Editing a nanobody against a Bacillales protein tyrosine phosphatase

Target phosphatase: MTQFDMKVIPFEAVLNFRDMGGYKTRDGRIVKNGLLYRSAALGKMTQADKVRFETLGVKTIFDYRDEHEARNNPNPTFKDAKYIQIPAKGNHAFEMPTNTGGHNFYKVVSPEMFRDFYAQMPFNNVSFKKLMATIQNPDNLGLVHHCAVGKDRTGIGGALILLALDVPEETIMQDYLETNIYLRPMVERMAQAIQDTFNDHELQQFHALMSAREDYLQAAFDAMDSKYGSKNVFLEQEFGLTTEKRQQLQEYCLC

Starting nanobody: QVQLQESGGGLVQAGGSLRLSCAASGIISDYYDMAWYRQTPGKQRERIAIIFNDRDTEYVDSVKGRFTISRDDAKNTMYLQMNSLIPEDTAVYYCNLAMYLGDLLFKFWGRGTQVTVSS

This is the structural model for those sequences.
């Protein structure tokens, strides 16, 4: 058991659900618990899961998924929580070639494409703009933000929030990489389903696509610095988070 | 790998019926949709029917009331029941599957089956 296991909220059928509190900021303050949560999709919650979720006092469920994803795995309704669904830009449909052997998967998708996906996702993104505006009103917190598995879109959204709270990038990277621990059962079940039809290279690419990787989130950080020179300028220009607005958010979210 | 195999095409007289099948293998996600597209020479491929993972359906106007899409998840097979066929339905019909892996959407295609409706 690690320190990170204590932040996980145990659900029967929801993966990757955790409190984003407890991280130390650069000036020695700590992110409050009970305000910000991240998760995979909530649609498979058992009745016991719904009861547990209600004890968290969540006021906002922020869903990065597109309408198709949300239709296929809809969130439960909670009377005390508002539901915001705005698709995060960066979903891609990949056309798989016909008339090829079982190797096409790895020819279409690569870690390089994922790095490019991460590098583009934080910019000109109406979903993340809405997220960053939503958290600035304390009446909207506890807030759960989620995508399908809580890895990529939620990884970017989580990083944006923690950057705004002045959490060091190294800590944000560690939080992101913990997703690999919490998604392992799902990834292993999927790998078992394909192991007899994928060769070793295809399995390697499958694991690269299903993993949170340092180079993926680092590509996003590098793009922010390359375009704006610093994370604070990035936050101000993309989301209107001036120094004053960041300080106000920190006064509410930090202790 | 996801592979799709269409069957059930052929020659039929106007007013007749055909049932197309699409057998899927290698599906690794709990969440996928299936669709039928068709293509006539010189035109772009057109989606004519889709069945979502929740079993809801959508059709283009030209086939509404005549075509019915369905799926049998136990067999990983999709069907297109085509009734009241007209010569304008002559085309190659393609099976399509859209599958999510994490944040990515993958679209897979079959090789197609020819449907010919004679007057």
């Amino acid at each position: 058991m690690t320190q990170f296991d204590m932040k996980v909220i145990p659900f029967e059928a929801v993966l990757n659900f955790r409190d984003m509190g407890g991280y130390k900021t650069r000036d020695g303050r700590i992110v409050k618990n009970g305000l910000l949560y991240r998760s995979a999709a909530l649609g498979k919650m058992t009745q016991a899961d719904k009861v547990r979720f209600e004890t968290l006092g969540v006021k906002t469920i922020f869903d990065y998924r597109d309408e198709h994803e949300a239709r296929n795995n809809p969130n439960p309704t909670f009377k005390d929580a508002k539901y915001i669904q705005i698709p995060a830009k960066g979903n891609h449909a990949f056309e798989m070639p016909t008339n090829t052997g079982g190797h096409n998967f790895y020819k279409v998708v690569s870690p390089e494409m994922f790095r490019d996906f991460y590098a583009q996702m934080p910019f000109n993104n109406v979903s993340f703009k809405k997220l960053m505006a939503t958290i600035q009103n304390p009446d909207n917190l506890g807030l759960v933000h989620h995508c399908a598995v809580g890895k990529d879109r939620t990884g970017i959204g989580g990083a944006l929030i923690l950057l705004a709270l002045d959490v060091p990038e190294e800590t944000i990277m560690q939080d992101y990489l913990e997703t690999n621990i919490y998604l392992r059962p799902m990834v292993e079940r999927m790998a078992q389903a394909i192991q007899d039809t994928f060769n070793d290279h295809e399995l390697q690419q499958f694991h690269a696509l299903m993993s949170a990787r340092e180079d993926y989130l680092q590509a996003a950080f590098d793009a922010m610095d390359s375009k704006y020179g610093s994370k604070n300028v990035f936050l101000e220009q993309e989301f209107g988070l001036t120094t004053e607005k960041r300080q106000q958010l920190q006064e509410y979210c930090l202790c | 790998q996801v592979q799709l195999q269409e069957s059930g095409g052929g020659l039929v007289q106007a007013g007749g019926s055909l049932r197309l099948s699409c057998a899927a293998s290698g599906i690794i996600s709990d969440y996928y949709d299936m669709a039928w597209y068709r293509q006539t020479p010189g035109k772009q491929r057109e989606r004519i029917a889709i069945i979502f993972n929740d079993r809801d359906t959508e059709y283009v106007d030209s086939v509404k009331g005549r075509f019915t899409i369905s799926r049998d998840d136990a067999k990983n097979t999709m069907y297109l029941q085509m009734n009241s066929l007209i010569p304008e339905d002559t085309a190659v019909y393609y099976c399509n599957l859209a599958m999510y892996l994490g944040d990515l959407l993958f679209k897979f295609w079959g090789r197609g089956t020819q449907v010919t409706v004679s007057s």

The site spans several target helices and loops. The nanobody's CDR3 runs alongside target residues 92 to 96 and reaches Asp152 and Arg153, while CDR2 and part of CDR1 face the helix bearing target His68, Arg71 and Asn72. Numbering is sequential along each chain, rather than by an antibody scheme. All structures and binding effects here are computed, and none has been measured. Each trial edits the best nanobody so far, called the parent, and is compared with it.

1. The edits are aspartate 103 to methionine and phenylalanine 106 to tyrosine, both in CDR3. Asp103 forms a salt bridge with target Arg153 but lies near the like charge of Asp152, and Phe106 packs against target Phe94, Met96, Phe105 and Val109. Predicted binding is essentially unchanged, so the parent stays. The pose shifts: Met103 meets target Phe94, Phe117, Asp152 and Arg153, and Tyr106 meets target Met96, Phe198 and Phe206. New hydrophobic packing may offset the lost salt bridge, but the two effects cannot be separated.

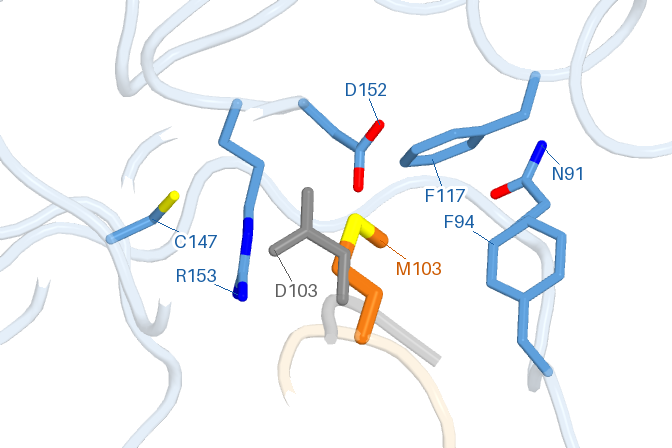
Aspartate 103 to methionine, with the old side chain gray, the new one orange, and target residues including Phe94, Phe117, Asp152 and Arg153 blue. Here and below, any dashes link polar atoms that lie close in one sampled model; the discussion ignores those that don't recur across predictions.

2. This trial pairs aspartate 30 to glutamate in CDR1 with aspartate 103 to asparagine. The aspartates form salt bridges with target Arg189 and Arg153, respectively. The pair scores below the parent and is dropped. No reliable pose emerges, so there are no new contacts to interpret. Removing the charge at 103 without adding hydrophobic packing could be costly, though Glu30 may equally be responsible.

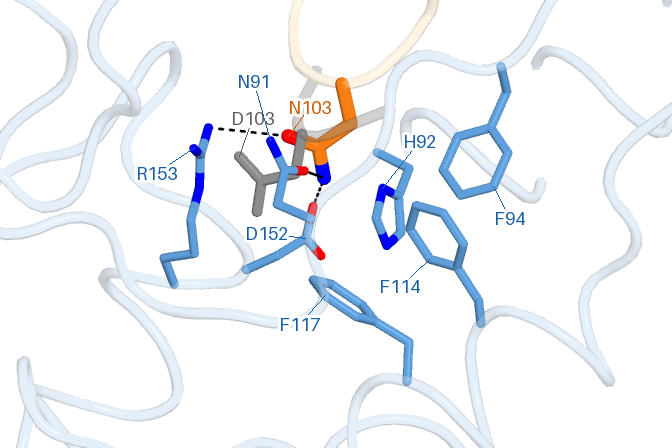
Aspartate 103 to asparagine, with target Phe94, Asp152 and Arg153.

3. In CDR2, the edit is aspartate 54 to isoleucine. The aspartate only grazes target Arg71 and Asn72. Predicted binding is improved, and this design becomes the parent. Ile54 rests against target Pro74, although a few contacts elsewhere disappear. A nonpolar side chain probably suits the proline ring better than a carboxylate with no firm partner.

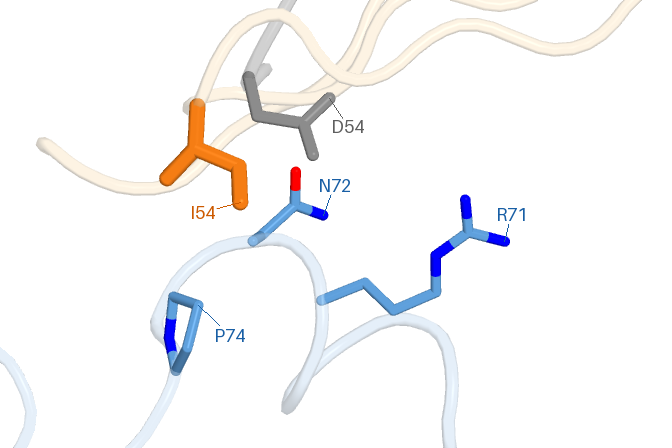
Aspartate 54 to isoleucine, with target Arg71, Asn72 and Pro74.

4. Next is aspartate 33 to tryptophan in CDR1, where the aspartate hydrogen-bonds to target His68 and Asn72. The edit is expected to enhance affinity greatly and is carried forward. Trp33 gives up both hydrogen bonds and lies against target His68, Glu69 and Asn72. The broad indole likely covers more of this helix, and it also removes a negative charge near target Glu69. A polar surface can still offer good packing for an aromatic ring.

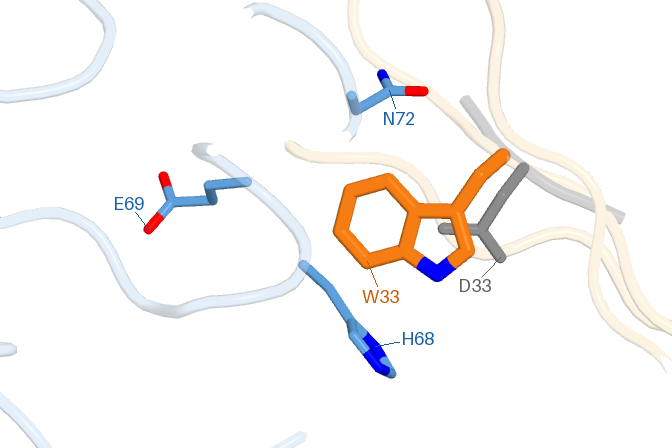
Aspartate 33 to tryptophan, with target His68, Glu69 and Asn72.

5. Back in CDR3, the edit is phenylalanine 106 to proline. In this parent, the ring touches target Phe94, Met96, Phe105, Val108, Val109 and Leu209. Predicted binding is weaker, and Phe106 stays. Proline reaches only target Phe94 and Met96, and the nanobody's Tyr100 loses its hydrogen bond to target Asp66. Proline is probably too small for this hydrophobic patch, and its constrained backbone may disturb the loop.

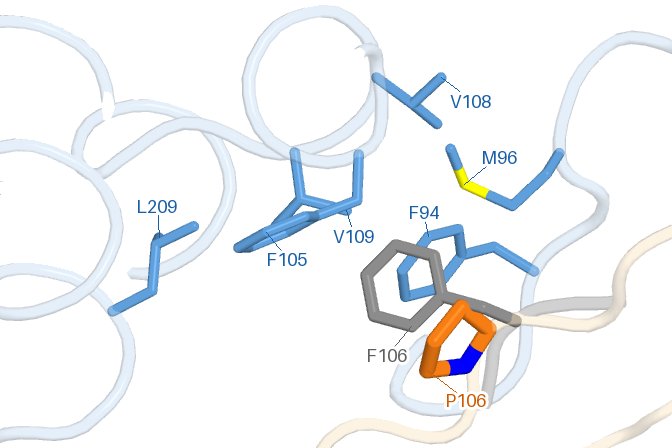
Phenylalanine 106 to proline, with target Phe94, Met96, Phe105, Val108, Val109 and Leu209.

6. The edit here is asparagine 53 to aspartate in CDR2. Asn53 contacts target Asn72 and hydrogen-bonds to it through its own backbone. The variant scores level with the parent and is not adopted. Asp53 keeps the backbone bond and adds a salt bridge to target Lys44. Surface salt bridges compete with water, which may explain why this one brings no clear gain.

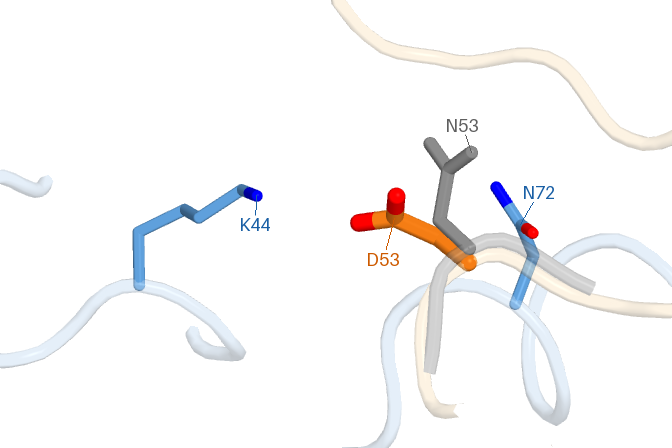
Asparagine 53 to aspartate, with target Lys44 and Asn72.

7. At the end of CDR3 comes phenylalanine 108 to isoleucine. Phe108 sits against target Met96 and Phe105. Predicted binding is about the same, so the parent is retained. Ile108 touches the same two residues, and new backbone hydrogen bonds to target Met96 and Thr98 appear elsewhere. A hydrophobic side chain seems sufficient here, with no need for a ring.

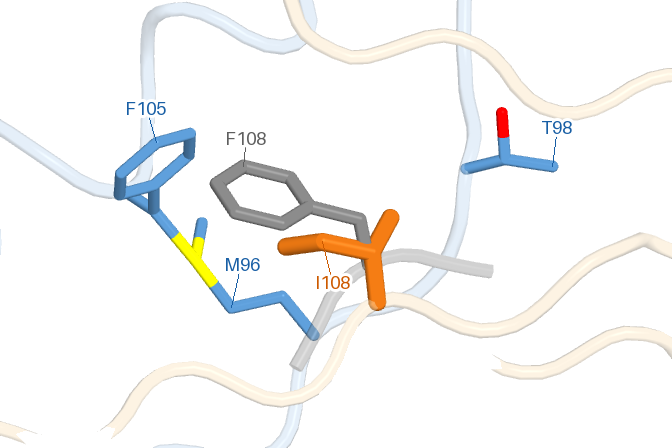
Phenylalanine 108 to isoleucine, with target Met96, Thr98 and Phe105.

8. This trial takes leucine 101 to arginine in CDR3. The leucine packs against target Phe105 and Leu209. Predicted binding is sharply reduced, and the edit is discarded. Arg101 keeps only the contact with target Phe105 and forms no salt bridge. The likely cost is an unpaired charge in hydrophobic surroundings.

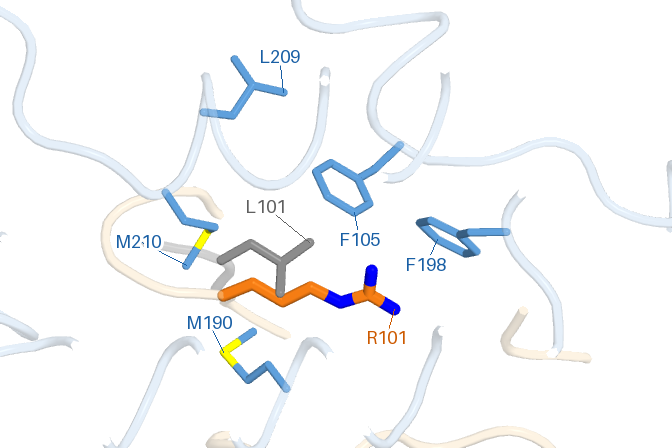
Leucine 101 to arginine, with target Phe105, Met190, Leu209 and Met210.

9. Two edits come together: tyrosine 31 to phenylalanine in CDR1 and isoleucine 50 to serine in CDR2. Tyr31 now only brushes target Asn72, Asn73 and Ala148, and Ile50 scarcely reaches target His68. The design scores above the parent and replaces it. Phe31 packs against target Ala41 and Asn73, while Ser50 makes no lasting contact. The nanobody's Ile28 also picks up target Met190, and the CDR2 hydrogen bonds rearrange. Losing the hydroxyl may let the ring settle closer, but this trial alone cannot credit either edit.

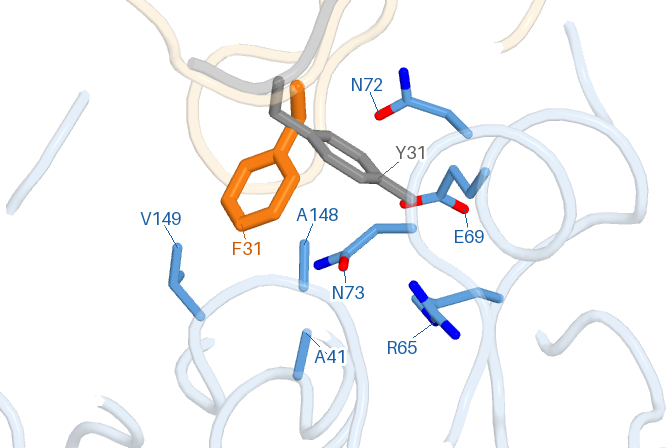
Tyrosine 31 to phenylalanine, with target Ala41, Asn72, Asn73 and Ala148.

10. The CDR3 edits are leucine 101 to phenylalanine and leucine 105 to isoleucine. Leu101 touches target Phe105 and Leu209, while Leu105 touches target Ala93 and pairs backbone to backbone with Phe94. Together they are expected to reduce affinity substantially, and neither is kept. Phe101 instead meets target Met190, Phe206 and Met210. Ile105 preserves the old contacts and adds a backbone bond to target His92, but several contacts elsewhere are lost. The larger ring may displace the nanobody, although the branching of Ile105 could also matter.

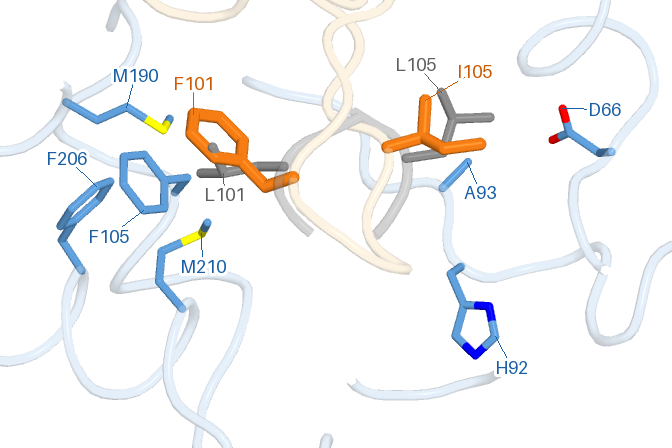
Leucine 101 to phenylalanine and leucine 105 to isoleucine, with target His92, Ala93, Phe105, Met190, Phe206 and Met210.

11. In CDR1, phenylalanine 31 to tyrosine is combined with tyrosine 32 to arginine. Phe31 rests on target Ala41 and Asn73, and the backbone of Tyr32 hydrogen-bonds to target Asn72. Predicted binding is much weaker, so the parent stands. Tyr31 makes only glancing contacts, while Arg32 keeps the backbone bond. Looser packing at 31 probably contributes, but the contacts reveal no specific problem with the arginine.

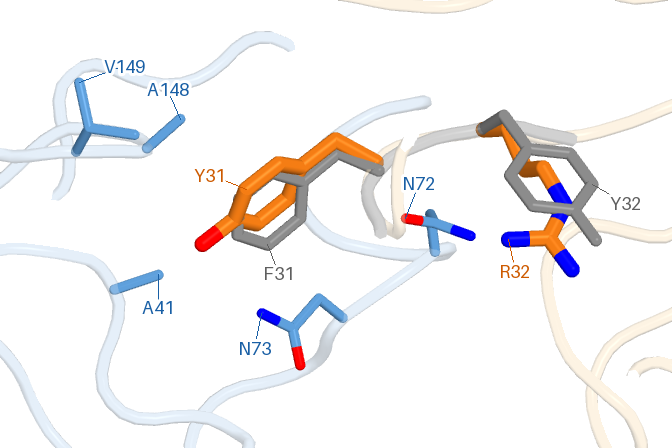
Phenylalanine 31 to tyrosine and tyrosine 32 to arginine, with target Ala41, Asn72, Asn73 and Ala148.

12. Now phenylalanine 31 to tyrosine is tried alone, again replacing the ring that touches target Ala41 and Asn73. It scores below the parent and is dropped. Tyr31 holds target Asn73 but loses Ala41, and the nanobody's Ile28 loses target Met190. The hydroxyl seems to fit poorly, which supports a role for Phe31 in the gain of trial 9. The steeper fall in trial 11 suggests that Arg32 carries its own cost.

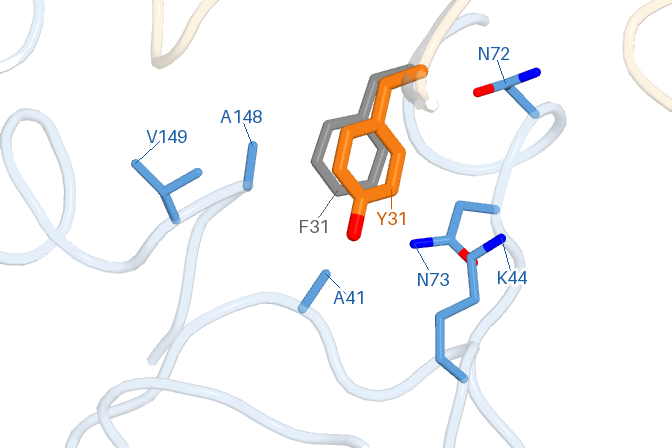
Phenylalanine 31 to tyrosine, with target Ala41, Asn73 and Ala148.

13. The edit is asparagine 53 to tyrosine, in a parent where Asn53 hydrogen-bonds to the backbone of target Arg71. Predicted binding is greatly reduced, and Asn53 stays. Tyr53 loses that bond and makes a backbone bond to target Asn72, while the nanobody's Phe52 loses its own. Since aspartate is tolerated in trial 6, bulk may be the problem, forcing CDR2 to sit differently.

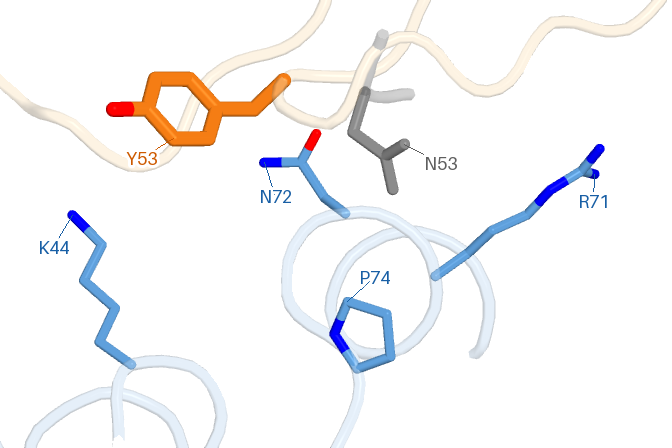
Asparagine 53 to tyrosine, with target Lys44, Arg71, Asn72 and Pro74.

14. This trial makes isoleucine 28 to threonine in CDR1. Ile28 packs against target Met190 and Ile194. The edit is expected to reduce affinity and is not kept. Thr28 hardly reaches either residue, probably because it is too short and polar for this nonpolar patch.

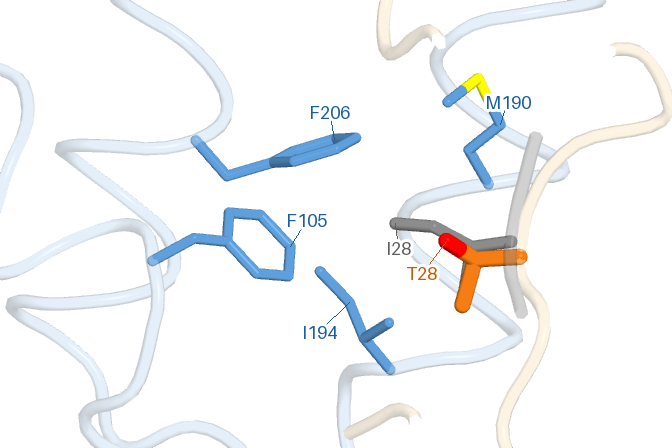
Isoleucine 28 to threonine, with target Met190, Ile194 and Phe206.

15. In CDR2, the edit is glutamate 58 to aspartate. Glu58 forms a salt bridge with target Arg71. Predicted binding is effectively unchanged, and the parent stays. Asp58 keeps the bridge, although a few contacts elsewhere are lost. The flexible arginine can apparently accommodate either length of acid.

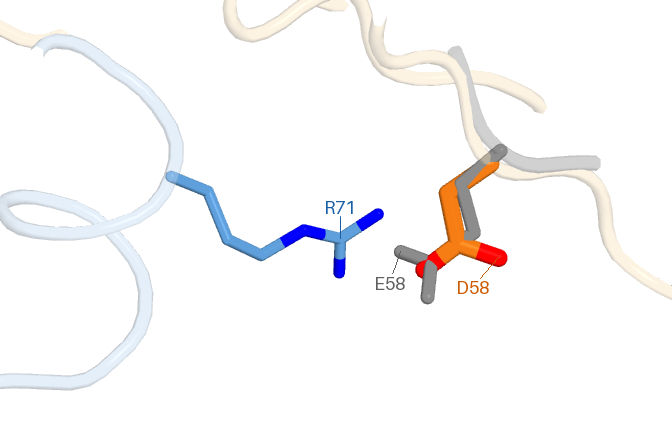
Glutamate 58 to aspartate, with target Arg71.

The best design comes from trial 9 and carries Phe31, Trp33, Ser50 and Ile54. Its predicted binding is much stronger than the starting nanobody's, and its interface is modelled with confidence.

Final nanobody: QVQLQESGGGLVQAGGSLRLSCAASGIISDFYWMAWYRQTPGKQRERIASIFNIRDTEYVDSVKGRFTISRDDAKNTMYLQMNSLIPEDTAVYYCNLAMYLGDLLFKFWGRGTQVTVSS

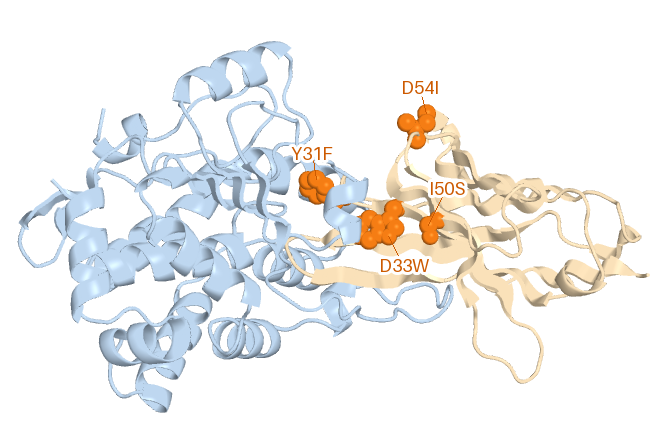
The whole final complex, with the target pale blue, the nanobody pale orange, and side chains that differ from the start as orange spheres.

For this target, the predictions favor hydrophobic packing of the appropriate size. In CDR1, that means tryptophan at 33 over target His68, Glu69 and Asn72, phenylalanine at 31 against target Ala41 and Asn73, and isoleucine at 28 against target Met190 and Ile194. In CDR2, they favor isoleucine over aspartate at 54 and a small polar residue at 53, with either acid at 58 facing target Arg71. Ser50 is never tested alone.

In CDR3, the favored design has leucine at 101 and an aromatic ring at 106 on the hydrophobic surface around target Phe105, while 108 accepts phenylalanine or isoleucine. It retains backbone pairing with target Phe94 and Met96 and the salt bridge from Asp103 to target Arg153, though that bridge is not shown to be essential. The predictions argue against arginine at 101, proline at 106, tyrosine at 31 or 53, and threonine at 28. Arginine at 32 also looks unfavorable, as does Phe101 combined with Ile105.